The target is a sulfurtransferase of the TusA family from Bacillota.

Target sequence: MIKINCFGDICPVPILKINKELPKLRSGETLEVVCDHGCVVESIRDKYQHCDVTIEEVMNGVWEIHIIKN

Starting antibody Fv, with heavy (HC) and light (LC) chains each numbered sequentially: VH: EVQLVQSGAEVKKPGASVKVSCKASGYNIAELLIYWVRQAPGQGLEWIGEILGEFDYTNFNEKFKSRATLTVDTSTSTAYLELSSLRSEDTAVYYCARLGPDNYWGQGTLVTVSS VL: DIQMTQSPSSLSASVGDRVTITCKASQNIYRDLAWFQQKPGKAPKGLIYSASNLQSGVPSRFSGSGSGTDFTLTISSLQPEDFATYYCQQYFSNRLTFGQGTKVEIK

Structure prediction before any mutation:
């Protein structure tokens, strides 16, 4: 599992970080993303709809996102 | 903890360019999303743009896009804003900042444009 | 661009007063709103992110509330060091915008 800290990162910066790290994962591995921008959550759901993506707001305005590589 | 230290005040004539530096300590500046914001005397805050050097990512307020250049120098951990074709209305304090839950601002750089 | 409108543009208050500043966004920004404090000759200082989360080291007399388009910064008991200008800022879009500021002055 690879973790990416995207606090303070607005769109499209988190997508850039995910695209750098996702190829490094093997099939079935998880990429964990933590962010504090609502646009990032929407963008991730749209951009990675072909992946298994779970999104949880773990505190007000903070999201934990798991992207499982197919 | 990040500290952002900016270059000193500048006085420029209309039509000139200015290059403001922002040195990061405690972090490699190429790994930080650095925002640039200015404030004209007696006025509010205005976003200029941002840079993330690691990804060659820049984004600009359209107002500044034709005149502003953002760069980073990883060897000195320094970000730069260059603003060309200066006018008197460009007189302002220019800030670099890291925004978010851990918020850090440079001390500001006064740029005065007068004939 | 998303317009951010603060009210009032200035106010006078005494030490101990409860101060309320509002910020209205021209469209839904959910909770992607920050509040900053700025004293003359100084850089802005972050107070609140995500509409209501207090920045580290910020006194508990500061609080924020709201979501969607209407947001409020409250100072429960104004202190001498709180006389400053306050700005709201949206970060929902990648084109950041600030409110015009609210100056809090000594009465």
């Amino acid at each position: 599992m690879i973790k990416i800290n995207c606090f303070g990162d607005i769109c499209p910066v988190p997508i850039l970080k995910i695209n750098k790290e996702l190829p490094k994962l093997r099939s079935g591995e998880t990429l964990e993303v933590v962010c504090d921008h609502g646009c990032v959550v929407e963008s991730i759901r749209d951009k990675y709809q072909h992946c298994d993506v779970t999104i949880e707001e773990v505190m007000n305005g903070v999201w934990e996102i798991h992207i499982i590589k197919n | 903890e990040v500290q952002l230290v900016q270059s000193g005040a500048e006085v420029k004539k209309p039509g000139a360019s200015v290059k403001v530096s922002c040195k990061a300590s405690g972090y490699n500046i190429a790994e930080l999303l650095i925002y640039w914001v200015r404030q004209a005397p007696g006025q509010g805050l205005e976003w200029i743009g941002e840079i993330l050097g690691e990804f060659d990512y820049t984004n600009f307020n359209e107002k500044f896009k034709s005149r502003a250049t953002l760069t980073v120098d990883t060897s000195t951990s320094t970000a730069y804003l260059e603003l060309s074709s200066l006018r008197s209305e460009d007189t302002a304090v220019y800030y670099c900042a890291r925004l978010g839950p851990d918020n850090y601002w440079g001390q500001g750089t006064l740029v005065t444009v007068s004939s | 661009d998303i317009q951010m409108t603060q009210s009032p543009s200035s106010l006078s208050a005494s030490v101990g007063d409860r101060v309320t500043i509002t910020c209205k966004a021209s469209q839904n920004i959910y909770r992607d709103l920050a509040w900053f404090q700025q004293k003359p000759g100084k850089a802005p200082k972050g107070l609140i992110y995500s509409a209501s989360n207090l920045q580290s080291g910020v006194p508990s007399r500061f609080s924020g509330s709201g979501s969607g388009t209407d947001f409020t910064l409250t100072i429960s008991s104004l202190q001498p060091e709180d006389f400053a200008t306050y700005y709201c800022q949206q970060y929902f879009s990648n084109r950041l915008t600030f409110g015009q500021g609210t100056k809090v002055e000594i009465k």

All structures and binding effects described here are predicted by computer, and none has been measured.

## Smaller side chains

What happens with HC p.Glu54Ser, HC p.Tyr57Asp and LC p.Leu96Val? HC Glu54 forms a salt bridge with target Lys20, HC Tyr57 rests on target Pro12, Val13 and Leu16, and LC Leu96 grazes target Ile10.

The mutant ranks worse, with no reliable binding pose. Losing the salt bridge or putting a charge against a hydrophobic patch could each be responsible.

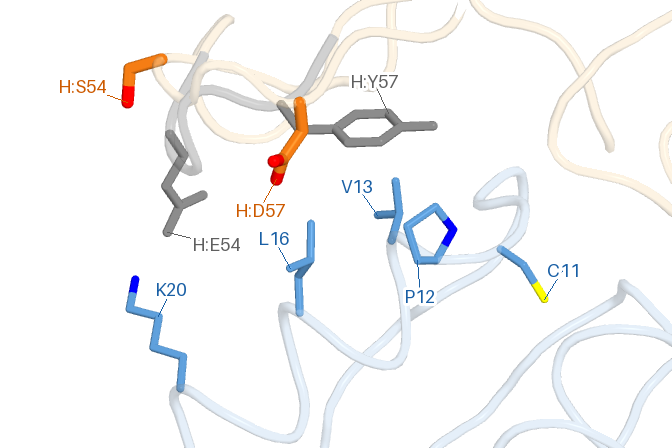
HC p.Tyr57Asp and p.Glu54Ser, overlaid on the earlier pose near target Pro12, Val13, Leu16 and Lys20, with old side chains gray, new ones orange and target residues blue. Throughout, dashed lines are the polar contacts of just the one model drawn; the description keeps to bonds found in a majority of the models.

## Three loops at once

How about HC p.Pro101Ile, LC p.Asp32Glu and LC p.Ser52Asp? HC Pro101 contacts target Phe7 and Asp36. LC Asp32 touches target His37 and hydrogen-bonds to the Gly38 backbone, while LC Ser52 bonds to target Asn60.

This is a better predicted binder and becomes the best design so far. The new residues keep those contacts, though LC Asn53 loses a bond to target Asn60. HC Ile101 adds a backbone hydrogen bond to target Asp36, perhaps because it has the amide hydrogen that proline lacks.

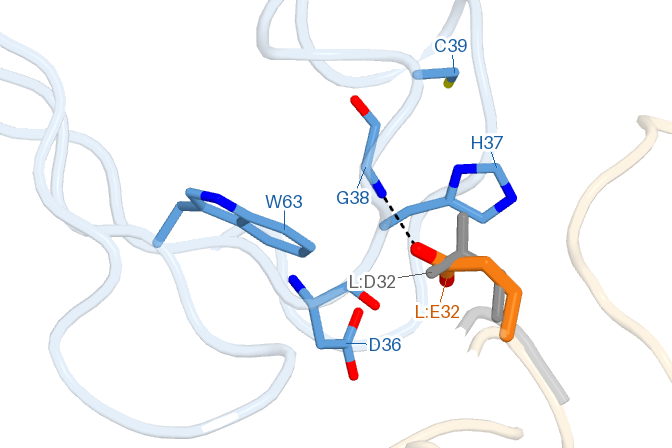
LC p.Asp32Glu beside target His37 and Gly38.

## Hydroxyls and a ring

What do HC p.Phe55Tyr, HC p.Gly100Ser and LC p.Ser50Phe do? HC Phe55 lies against target Leu16, Lys17 and Lys20, HC Gly100 brushes target Gly8 and Asp36, and the LC Ser50 backbone bonds to target Asn60.

The modelled interface deteriorates. HC Tyr55 keeps the packing, HC Ser100 bonds to target Asp36, and LC Phe50 trades its bond for packing on target Asn60, Gly61 and Trp63. LC Asn53 regains its lost bond. These contacts do not explain the decline.

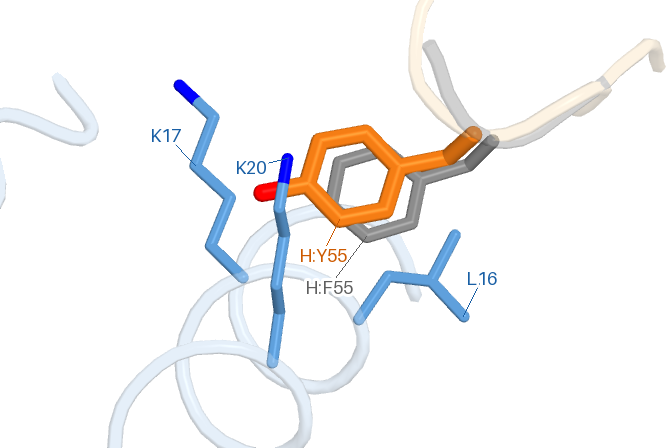
HC p.Phe55Tyr beside target Leu16, Lys17 and Lys20.

## Around target Val13

Is there room for HC p.Leu33Phe, p.Leu52Arg and p.Gly100Val? Both leucines press on target Val13, and the glycine sits lightly against target Gly8 and Asp36.

The mutant ranks far worse and has no dependable pose. Every substitution adds bulk, so crowding is plausible, as is the cost of a charge beside valine.

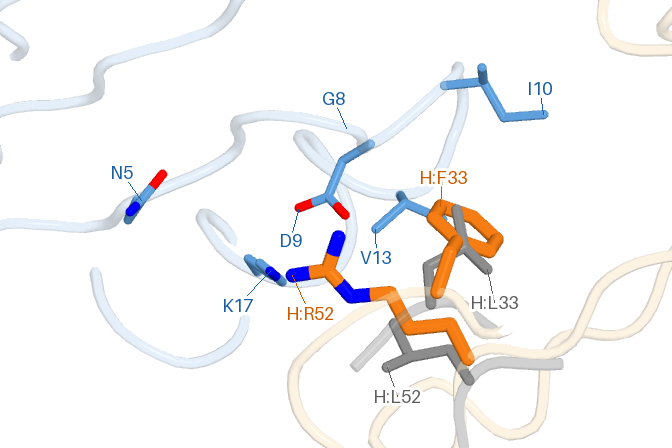
HC p.Leu33Phe and p.Leu52Arg, overlaid on the earlier pose near target Ile10 and Val13.

## Along the target helix

How does CDR-H2 respond to HC p.Leu52Val, p.Glu54Arg and p.Phe55Leu? The original residues meet target Val13, Lys20 and the Leu16/Lys17/Lys20 surface, respectively.

Binding is predicted to weaken sharply, and the pose is uncertain. Arginine may repel the lysine that glutamate attracted, while the smaller hydrophobic residues may cover less of the helix.

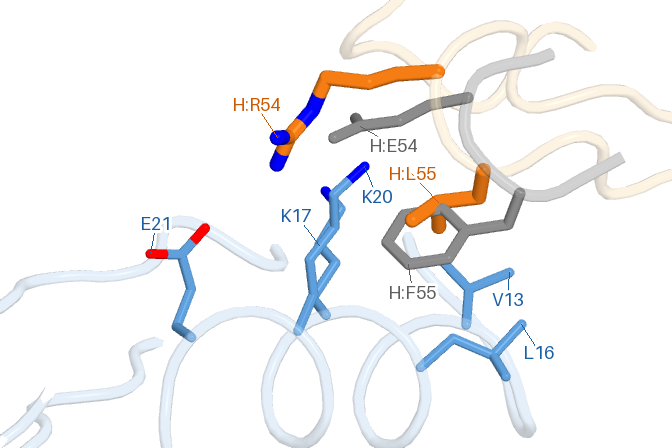
HC p.Phe55Leu and p.Glu54Arg near target Leu16, Lys17 and Lys20.

## Acid length at LC 32

Does LC p.Glu32Asp matter on its own? The glutamate contacts target His37 and bonds to the Gly38 backbone.

The reversion is a poorer predicted binder, without a trustworthy pose. Aspartate made the same contacts in the starting design, so glutamate's extra length may simply allow them with better geometry.

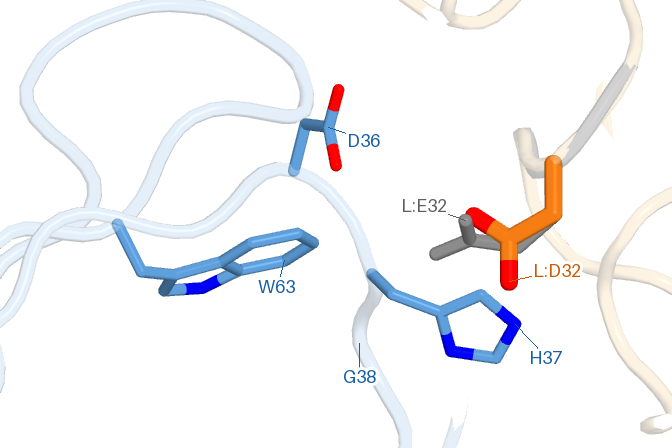
LC p.Glu32Asp, overlaid on the earlier pose near target His37 and Gly38.

## CDR-H1 and CDR-L3

What follows from HC p.Leu33Ile with LC p.Asn94Thr and p.Arg95Leu? HC Leu33 touches target Val13, LC Asn94 skims target Ile10 and Cys11, and LC Arg95 has no steady partner.

A large drop in affinity is expected, and no clear pose emerges. Isoleucine branches closer to the backbone and may fit poorly, but the LC substitutions could also reshape their loop.

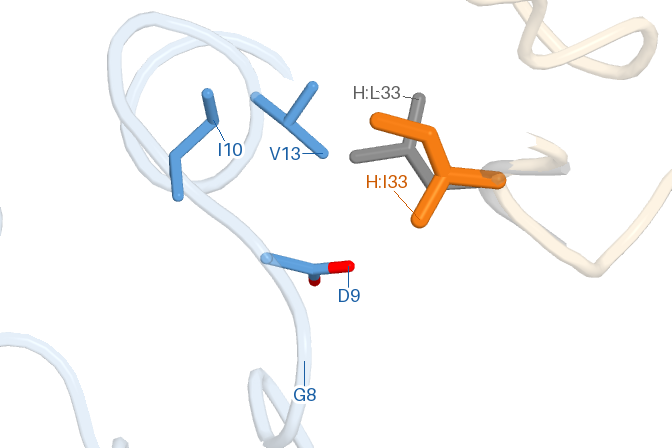
HC p.Leu33Ile near target Ile10 and Val13.

## Isoleucine in other company

What if HC p.Leu33Ile joins LC p.Glu32Asp and p.Asp52Thr? The outgoing residues engage target Val13, His37/Gly38 and Asn60, respectively.

The mutant ranks far worse, again without a settled pose. LC p.Glu32Asp is unfavorable alone, and the deeper fall suggests that at least one companion adds to the cost.

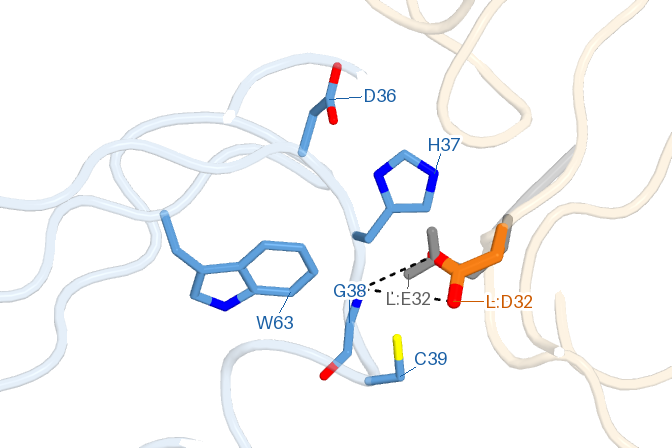
LC p.Glu32Asp near target His37 and Gly38.

## Exchanging rings

How do HC p.Tyr57Trp, LC p.Asn53Ser and LC p.Tyr91His fare? HC Tyr57 covers target Pro12, Val13 and Leu16. LC Asn53 bonds to the target Asn60 backbone, and LC Tyr91 uses its own backbone to bond to target His37.

The modelled interface improves, making this the best design so far. HC Trp57 covers the same patch with a broader ring, LC Ser53 bonds to target Asn60, and LC His91 only brushes target Ile10, Asp36 and His37. LC Tyr49 now packs on target Asp36 and bonds to its backbone, and LC Asn94 settles against target Ile10. The gain may partly reflect these neighbors fitting more closely.

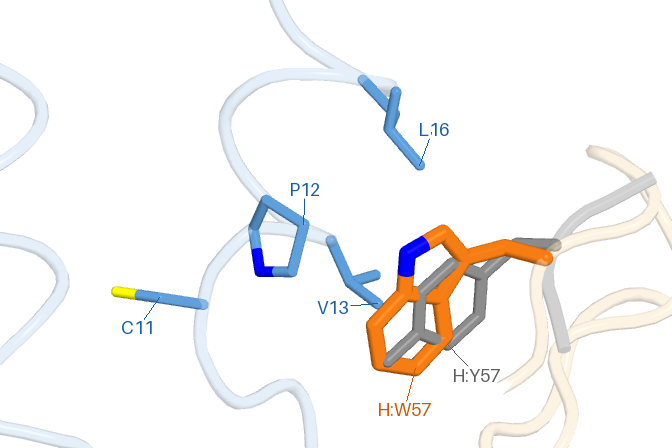
HC p.Tyr57Trp beside target Pro12, Val13 and Leu16.

## Leucine at HC 55

What does HC p.Phe55Leu do alone? The phenylalanine spans target Leu16, Lys17 and Lys20.

Predicted binding is essentially unchanged, and phenylalanine stays. Leucine reaches only target Leu16, and HC Glu54 loses its salt bridge, while HC Leu33 gains contact with target Asp9. The lysine contacts seem dispensable here, or their loss is offset.

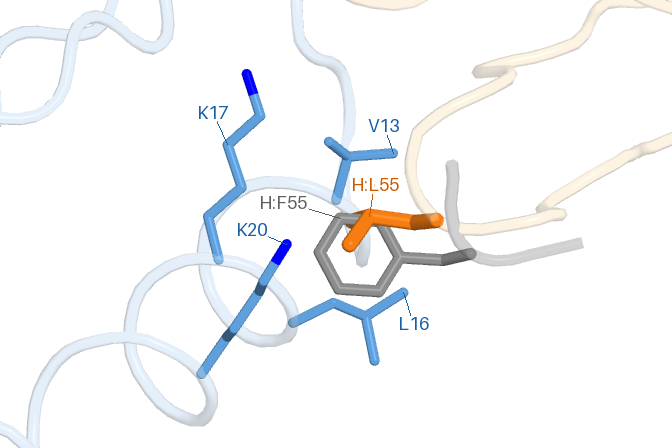
HC p.Phe55Leu near target Leu16, Lys17 and Lys20.

## The ring at LC 91

What is the effect of reverting with LC p.His91Tyr? The histidine makes only glancing contact with target Ile10, Asp36 and His37.

The mutant ranks worse. Tyrosine packs on target His37 and restores the backbone bond, and HC Leu33, HC Tyr35 and LC Ser50 also gain contacts. However, LC Tyr49 loses its hold on target Asp36. The smaller histidine may help by allowing that interaction.

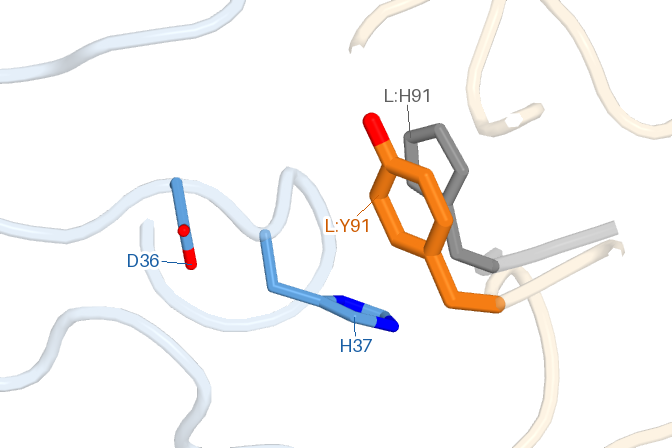
LC p.His91Tyr beside target Asp36 and His37.

## Exchanging arginines

Where do HC p.Phe55Tyr, LC p.Arg31Gly and LC p.Tyr49Arg lead? HC Phe55 lies on target Leu16, Lys17 and Lys20, LC Arg31 bonds to target Asn60, and the framework residue LC Tyr49 holds target Asp36.

This is a much poorer predicted binder whose pose is unresolved. Glycine cannot supply arginine's side-chain bond and may loosen CDR-L1, though the cause is not isolated.

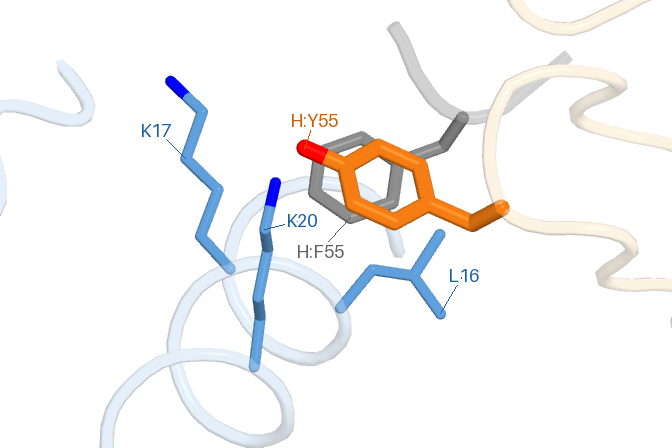
HC p.Phe55Tyr near target Leu16, Lys17 and Lys20.

## A framework position

And LC p.Tyr49Arg by itself? The tyrosine packs against target Asp36 and bonds to its backbone.

The substitution is predicted to strengthen binding and joins the best design so far. Arginine preserves those interactions and adds a hydrogen bond to target His37, while HC Arg98 gains packing on target Gly8. A long, positive hydrogen-bond donor plausibly suits this acidic spot. The previous mutant's decline therefore probably involves its other substitutions.

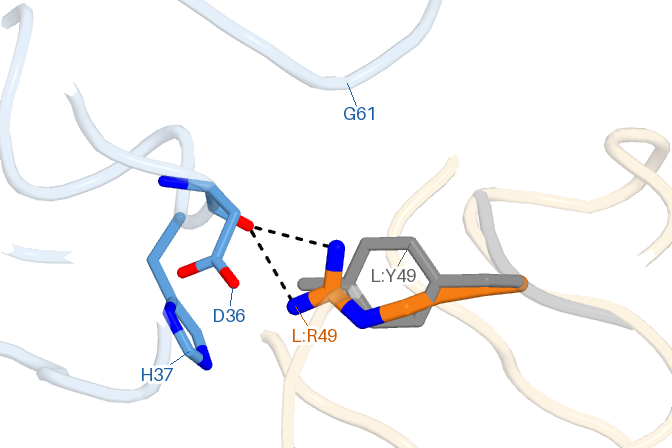
LC p.Tyr49Arg beside target Asp36 and His37.

## Near target Lys17 and Asn60

What comes of HC p.Glu31Asn, HC p.Phe55Leu and LC p.Ser53Arg? HC Glu31 just reaches target Lys17, HC Phe55 covers target Leu16, Lys17 and Lys20, and LC Ser53 bonds to target Asn60.

The modelled interface deteriorates badly, leaving no credible pose. Since HC p.Phe55Leu was neutral earlier, one suspect is bulky LC Arg53 crowding target Asn60.

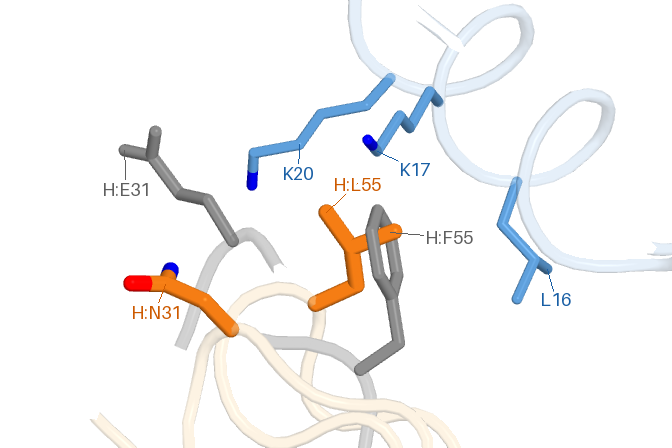
HC p.Phe55Leu and p.Glu31Asn near target Leu16, Lys17 and Lys20.

## Tyrosine at HC 31

Does HC p.Glu31Tyr make a difference? The glutamate has only marginal contact with target Lys17.

The mutant ranks about the same and is not kept. Tyrosine is equally peripheral, suggesting that this position contributes little.

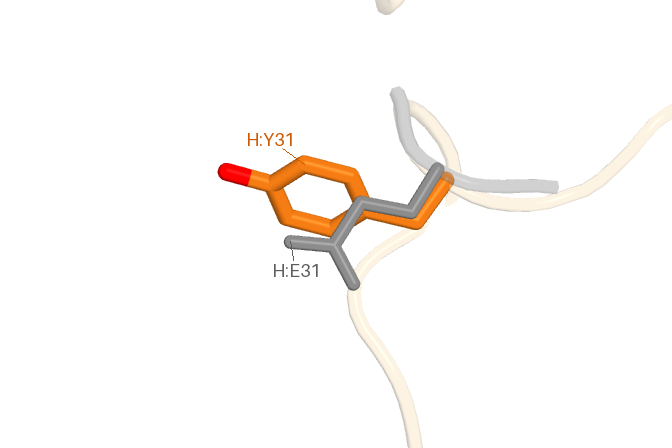
HC p.Glu31Tyr, with no target residue close enough to draw.

## What the predictions favor

The best design overall carries HC p.Tyr57Trp and p.Pro101Ile with LC p.Asp32Glu, p.Tyr49Arg, p.Ser52Asp, p.Asn53Ser and p.Tyr91His. It ranks far better than the start and has a confidently modelled interface.

Final sequence: VH: EVQLVQSGAEVKKPGASVKVSCKASGYNIAELLIYWVRQAPGQGLEWIGEILGEFDWTNFNEKFKSRATLTVDTSTSTAYLELSSLRSEDTAVYYCARLGIDNYWGQGTLVTVSS VL: DIQMTQSPSSLSASVGDRVTITCKASQNIYRELAWFQQKPGKAPKGLIRSADSLQSGVPSRFSGSGSGTDFTLTISSLQPEDFATYYCQQHFSNRLTFGQGTKVEIK

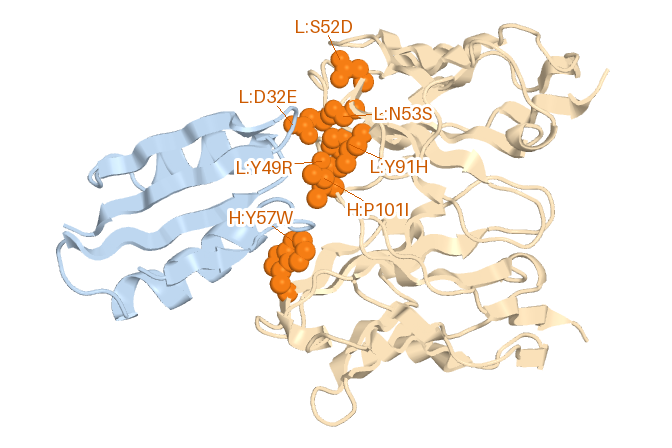
The final complex, with the target pale blue, the binder pale orange and side chains that differ from the start as orange spheres.

On the target's Pro12/Val13/Leu16 patch, the predictions favor hydrophobic cover: leucines at HC 33 and 52, an aromatic at HC 57, and phenylalanine or leucine at HC 55. HC Glu54 complements target Lys20, HC Arg98 pairs with target Asp9, and HC Ile101 packs on target Phe7 and Asp36.

Around target Asp36, His37 and Gly38, single substitutions give the clearest preferences: arginine at LC 49, glutamate over aspartate at LC 32, and histidine over tyrosine at LC 91. Target Asn60 is met by hydrogen-bonding residues at LC 31, 50, 52 and 53.

The predictions discourage charge on the hydrophobic patch, replacing the leucines beside target Val13, a positive residue facing target Lys20, and large new side chains beside target Asn60, although these warnings all come from combined substitutions.